Student: Which surface of the target does this minibinder cover?

Tutor: A mostly helical face, with adjoining loops, of an archaeal DksA C4-type domain-containing protein. All the structures are modeled, and every effect on binding is an estimate that no experiment has tested.

Student: Here is the target sequence: MHNCNFNKTSLLVELRRTLWRLETYKKDAKTANHPLCGKLLDELEHDLKKYSKKLEDAVTGLAKEGKYGFCEKC

And this is the 82-residue starting binder: GSKVDKLAAIIKSILEGFSKQVDKAEKQGKISKEKAKIYKNIINNYLQKAEKARKAGDKKYAEMLLYLAVGRSAVIIRTYFN

Here is the predicted structure of the unmutated complex.
């Protein structure tokens, strides 16, 4: 797999790990009564969902084109 | 359907591409028949765990497991064949 295609896939997974953790972080901000932190985390969640969707679509396209595989020059 | 069901369809499309590439690599003699089966089983284990989490009502964890399956398939491709 071409490094650029691996990098897109790796970034998708890392963004989704962060999105998964944001549920706990948002809860902690509410528990601590930190509304500015809560607002920042909501903004970050929105942006990460946006880019995660773009990366997901790109990776799906690579798989459909046969570029998500053992080809060194794909 | 639910958000998890829609995500499963998307992930299925990516992992079908992976499975075809595993079969191609086996045909080309790049990996053994036994290793090809192991790689597919690793991915299926993630999918089975995701379904268990979904049925238990842990939809966010189920979603994360589907993305982890994709990440694992990419690592398999990069580290074993490159």

That design is our baseline. In its first helix, Q21 rests against target G69 and V22 against target F70. Does the Q21T/V22F variant still hold onto the target as well?

Tutor: No, it is predicted to hold on less well, and it has no reliable bound structure. The shorter threonine may lose reach, or the phenylalanine may crowd the target loop, but the two effects can't be separated.

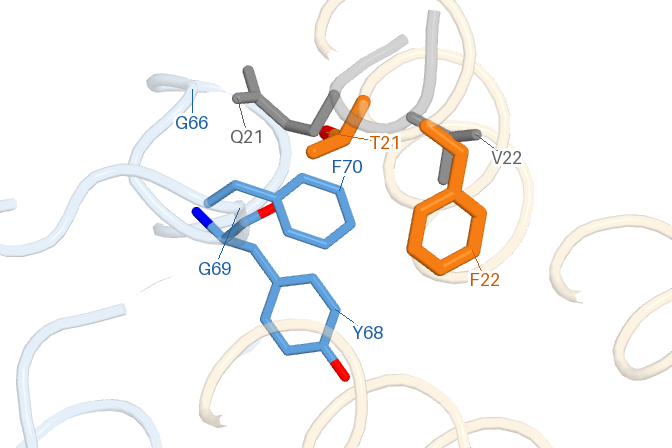
Q21T/V22F laid onto the earlier design's pose, with old side chains gray, new ones orange, and target G66, Y68, G69 and F70 blue. Throughout, dashed lines are the polar contacts of just the one model drawn; the text follows the consensus of the predictions, so the two can differ.

Student: R78, in the binder's third helix, lies against target F6. Does R78V disrupt association?

Tutor: Yes, severely, according to the prediction, which leaves the binder's placement uncertain. Valine is probably too short to cover that ring, and its branching suits helices poorly.

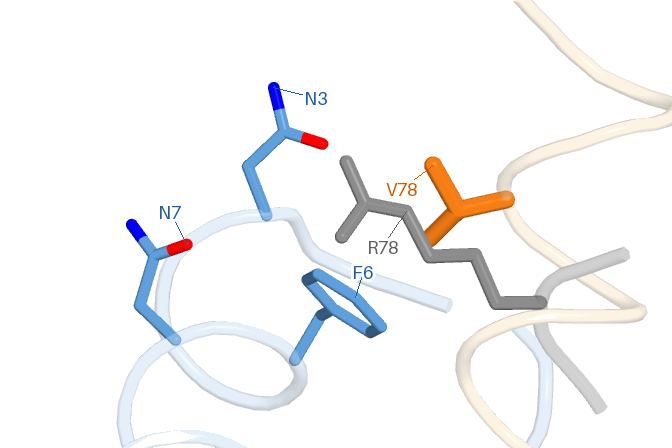
R78V with target N3, F6 and N7.

Student: In that same helix, Y67 touches target L12 and R16 and hydrogen-bonds to target R16 and E56. After Y67Q, how well does the design bind?

Tutor: It is expected to bind far less well, with no convincing pose. Glutamine can form hydrogen bonds, but presumably cannot replace the ring's reach and broad packing surface.

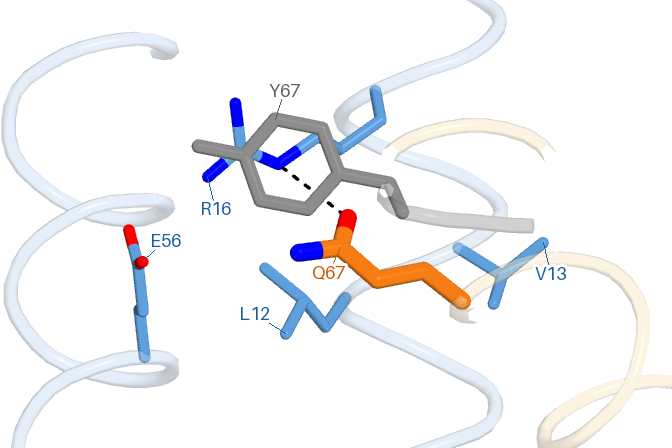
Y67Q with target L12, V13, R16 and E56.

Student: In binder helix 1, S13 has no steady partner, while F18 meets target Y68 and F70. Could S13R/F18M give a tighter hold?

Tutor: No, the predicted hold is much looser, and the new contacts are unclear. Losing aromatic packing is a plausible cause, though the added arginine could also contribute.

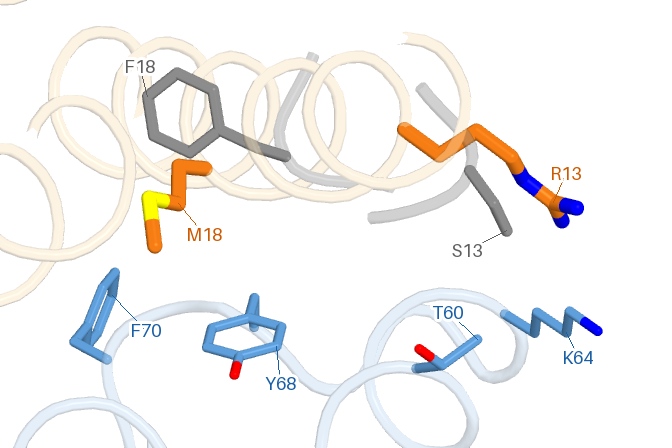
S13R/F18M with target T60, K64, Y68 and F70.

Student: Back to binder R78, beside target F6. Does R78M retain less affinity than the baseline?

Tutor: Yes, its computed affinity is lower, and no dependable complex emerges. A flexible, greasy chain alone seems insufficient here.

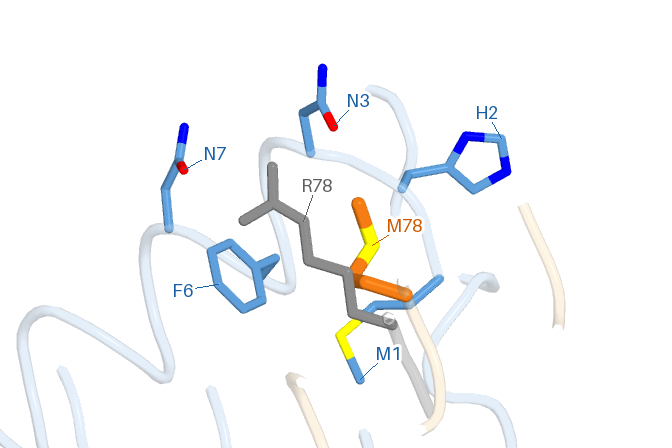
R78M with target M1, N3 and F6.

Student: Binder Y67 hydrogen-bonds to target R16 and E56, while its neighbor L68 only grazes target V13 and R17. Does Y67F/L68E hold on as well as the baseline?

Tutor: No, it is modeled as holding less well, without a settled pose. Phenylalanine lacks the hydrogen-bonding hydroxyl, and glutamate puts a charge where a hydrophobic residue sits. Either could matter.

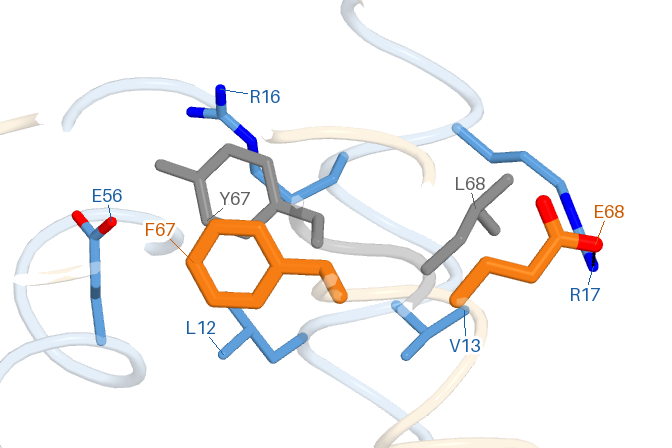
Y67F/L68E with target V13, R16, R17 and E56.

Student: S73, in binder helix 3, hydrogen-bonds to target Y68. Does S73W disrupt association?

Tutor: Yes, association is predicted to suffer. The binder can't be placed with confidence, but tryptophan may simply be too bulky for a serine's space.

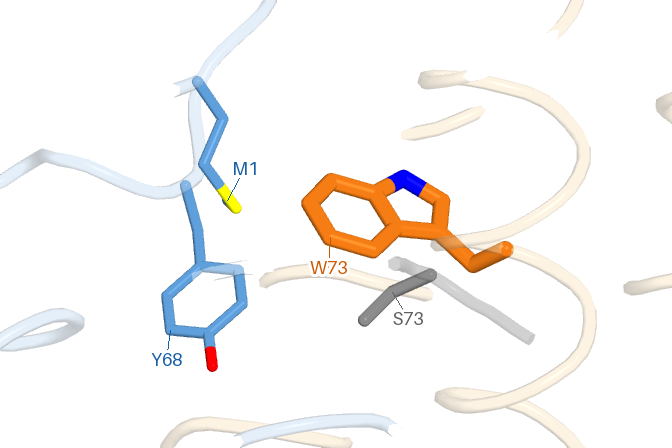
S73W with target M1 and Y68.

Student: Along that helix, M64 lies against target R16, R17 and W20, and F81 against target F70. How well does the design bind after M64F/F81I?

Tutor: Probably less well, the prediction says, though it offers no trustworthy contacts. A rigid ring may fit worse than pliable methionine, but I can't assign the loss to either mutation.

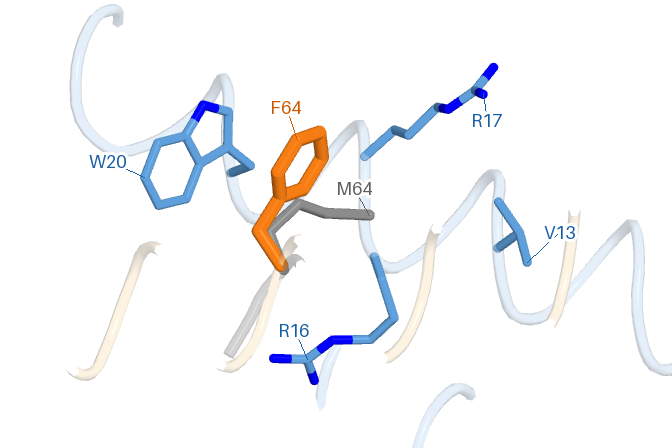
M64F with target V13, R16, R17 and W20.

Student: Binder A74 nestles against target F6 and T9, with a backbone hydrogen bond to target Y68. Could A74I/F81Y, which also alters the ring beside target F70, tighten the hold?

Tutor: No, a looser hold is expected, and the bound arrangement is unresolved. Isoleucine might overfill a snug site, or tyrosine's hydroxyl might be unwelcome.

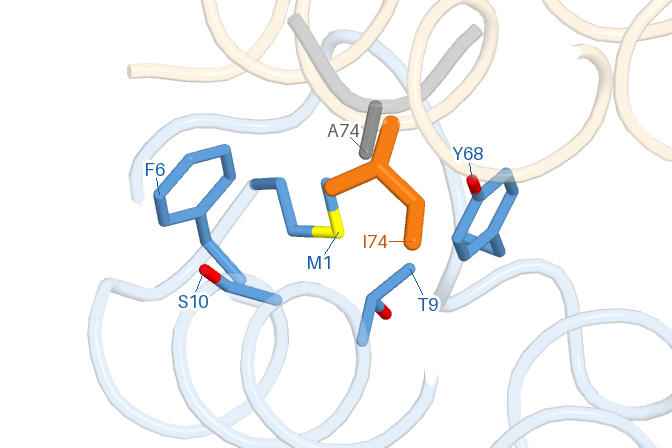
A74I laid onto the earlier design's pose, with target M1, F6, T9 and Y68.

Student: So the starting design is still the baseline, with R78 against target F6. Does R78H retain less affinity?

Tutor: No, it is predicted to have more, and becomes the baseline. H78 touches target M1, N3 and F6, and hydrogen-bonds to N3 and the backbone of M1. A compact ring with polar nitrogens can both pack and hydrogen-bond, which may be what valine and methionine lack. Contacts also shift around target F70: binder Q21 bonds to its backbone and binder K30 touches it, while binder V22 and A25 let go.

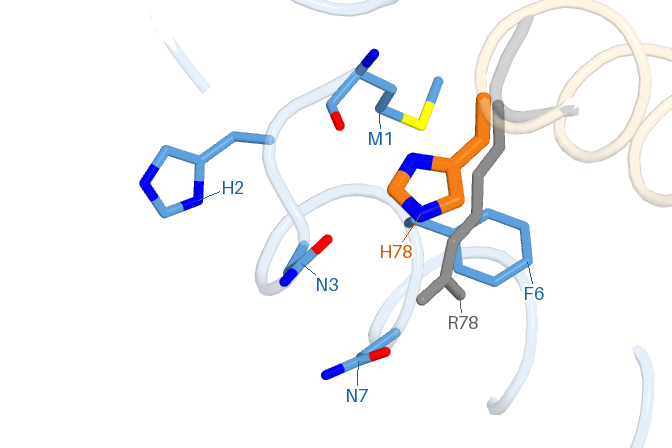
R78H with target M1, N3 and F6.

Student: In this baseline, binder Y67 both packs against and hydrogen-bonds to target R16 and E56. Does Y67N hold on as well as before?

Tutor: No, its modeled hold is far weaker, with no credible pose. As with glutamine, a small amide apparently cannot fill the ring's place.

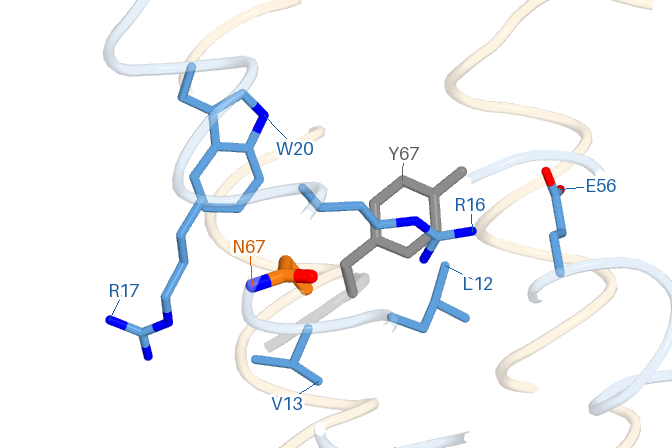
Y67N with target L12, R16 and E56.

Student: I10, in binder helix 1, touches target E56 and T60. V70, in helix 3, makes a backbone hydrogen bond to target Y68. Does I10D/V70L disrupt association?

Tutor: No, predicted association improves, and both mutations join the baseline. D10 keeps the contact with target T60, while L70 packs against target T9 and Y68. Binder F18 gains contacts with target Y68 and G69, although binder S73 and A74 lose their hydrogen bonds to that tyrosine. Leucine's extra reach may fill the site better, but the aspartate could share the credit.

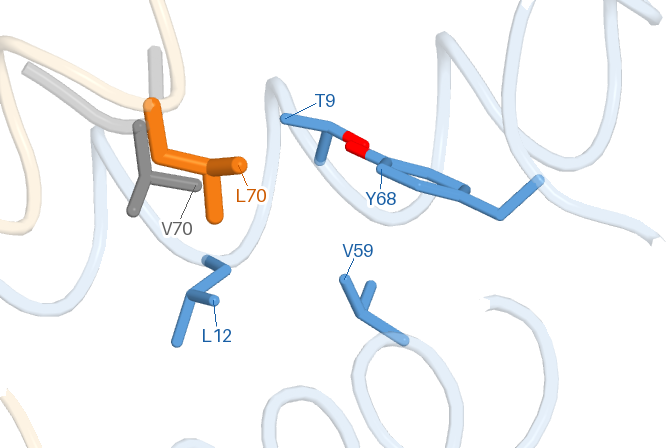
V70L with target T9, L12, V59 and Y68.

Student: Binder M64 spans target R16, R17 and W20. After M64A, how well does the design bind?

Tutor: It is expected to bind less well. Alanine reaches only target W20. Binder Y67 also loses its hydrogen bond to target R16, which gains a salt bridge with binder E63. Methionine's length probably serves to cover the nonpolar stems of the two arginines.

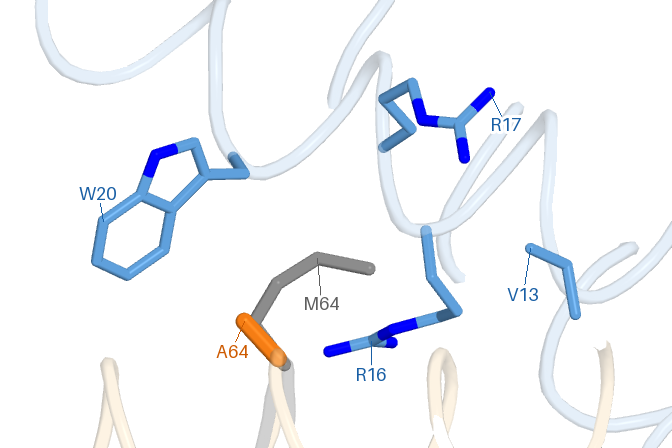
M64A with target V13, R16, R17 and W20.

Student: Binder Y67 lies against target L12, R16 and E56, hydrogen-bonding to the latter two. Could Y67F alone give a tighter hold?

Tutor: No, the computed hold is looser. Phenylalanine keeps the packing but loses the hydrogen bonds, and a salt bridge from binder E63 to target R16 apparently doesn't compensate. The hydroxyl seems useful, and the larger losses with amides suggest the ring matters too.

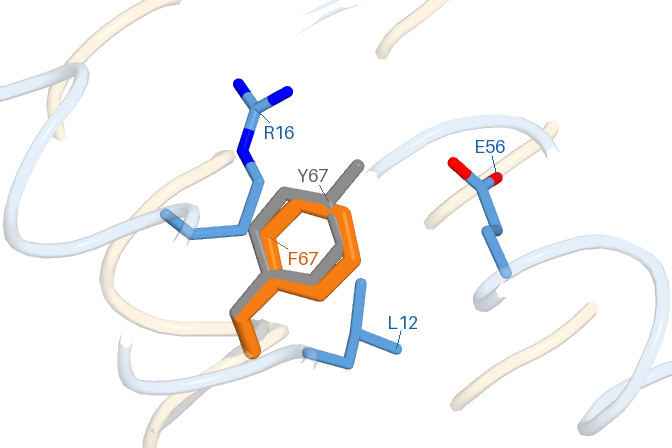
Y67F with target L12, R16 and E56.

Student: F81, near the binder's C-terminus, leans on target F70. Does F81L retain less affinity than the baseline?

Tutor: No, predicted affinity rises, so F81L is carried forward. Leucine still meets target F70, while binder F18 loses touch with target G69. Those contacts don't explain the gain, though they suggest an aromatic ring is unnecessary here.

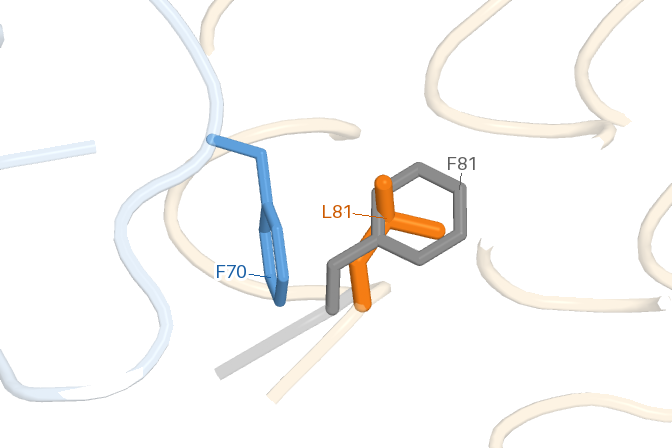
F81L with target F70.

Student: K30, in a binder loop, forms a salt bridge with target E72. Does K30I hold on as well as before?

Tutor: Yes, about as well in the prediction, so the baseline keeps lysine. Isoleucine gives up the charge pair and touches target F70 instead, perhaps an even trade.

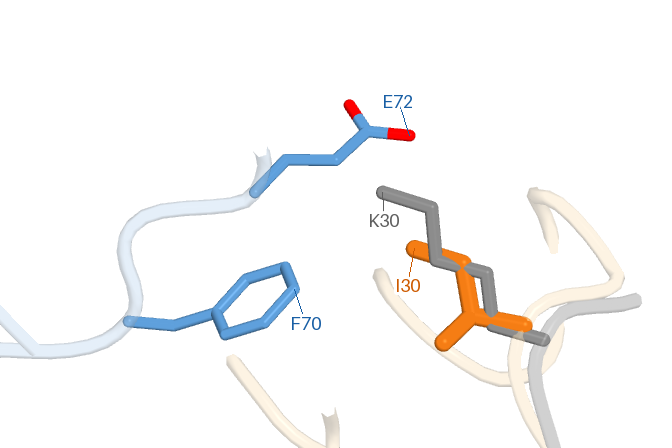
K30I with target F70 and E72.

Student: Q28, in binder helix 1, just brushes target E72. Does Q28K disrupt association?

Tutor: No, modeled association is essentially unaffected, and the baseline stays. Lysine forms a salt bridge with target E72, but at an interface's edge, competition from water may leave such a pair worth little.

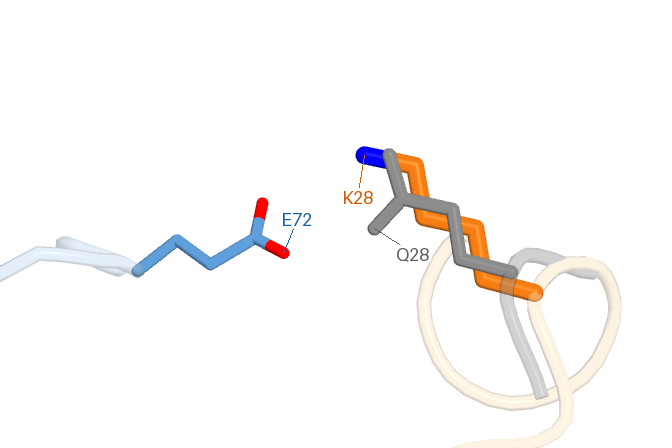
Q28K with target E72.

Student: Which design comes out best overall?

Tutor: The one carrying I10D/V70L/R78H/F81L. It is predicted to bind far better than the starting design, and its interface is modeled with confidence.

Its sequence is: GSKVDKLAADIKSILEGFSKQVDKAEKQGKISKEKAKIYKNIINNYLQKAEKARKAGDKKYAEMLLYLALGRSAVIIHTYLN

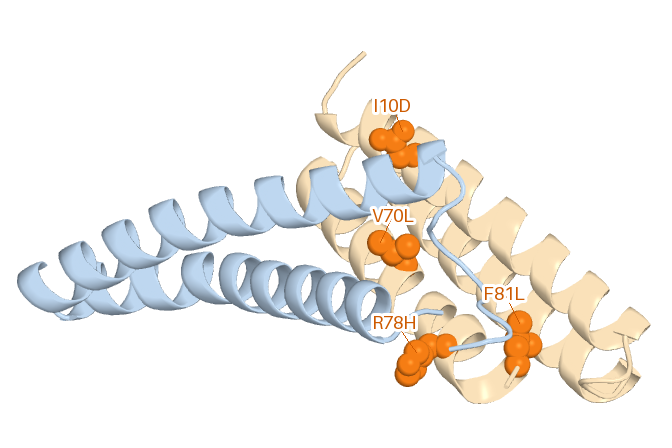
The whole final complex, with the target pale blue, the binder pale orange, and side chains that differ from the start as orange spheres.

Student: What does this target want from a binder, then?

Tutor: The predictions favor an interface carried largely by binder helix 3. They prefer a long, flexible methionine at 64, across target R16, R17 and W20, and tyrosine at 67, with its ring against target L12 and R16 and its hydroxyl available to target E56. At binder position 78 they favor histidine, which packs against target M1 and F6 while bonding to target N3, and at 81, leucine against target F70. Binder L70, against target T9 and Y68, is favored together with binder D10. In helix 1, F18 and Q21 look worth keeping for their contacts with the target's loops, although that evidence comes from paired mutations.

The predictions argue against removing the ring or hydroxyl of binder Y67, shrinking binder M64 to alanine, and placing tryptophan at binder position 73 or valine or methionine at 78. Adding or trading away a salt bridge to target E72 makes little predicted difference.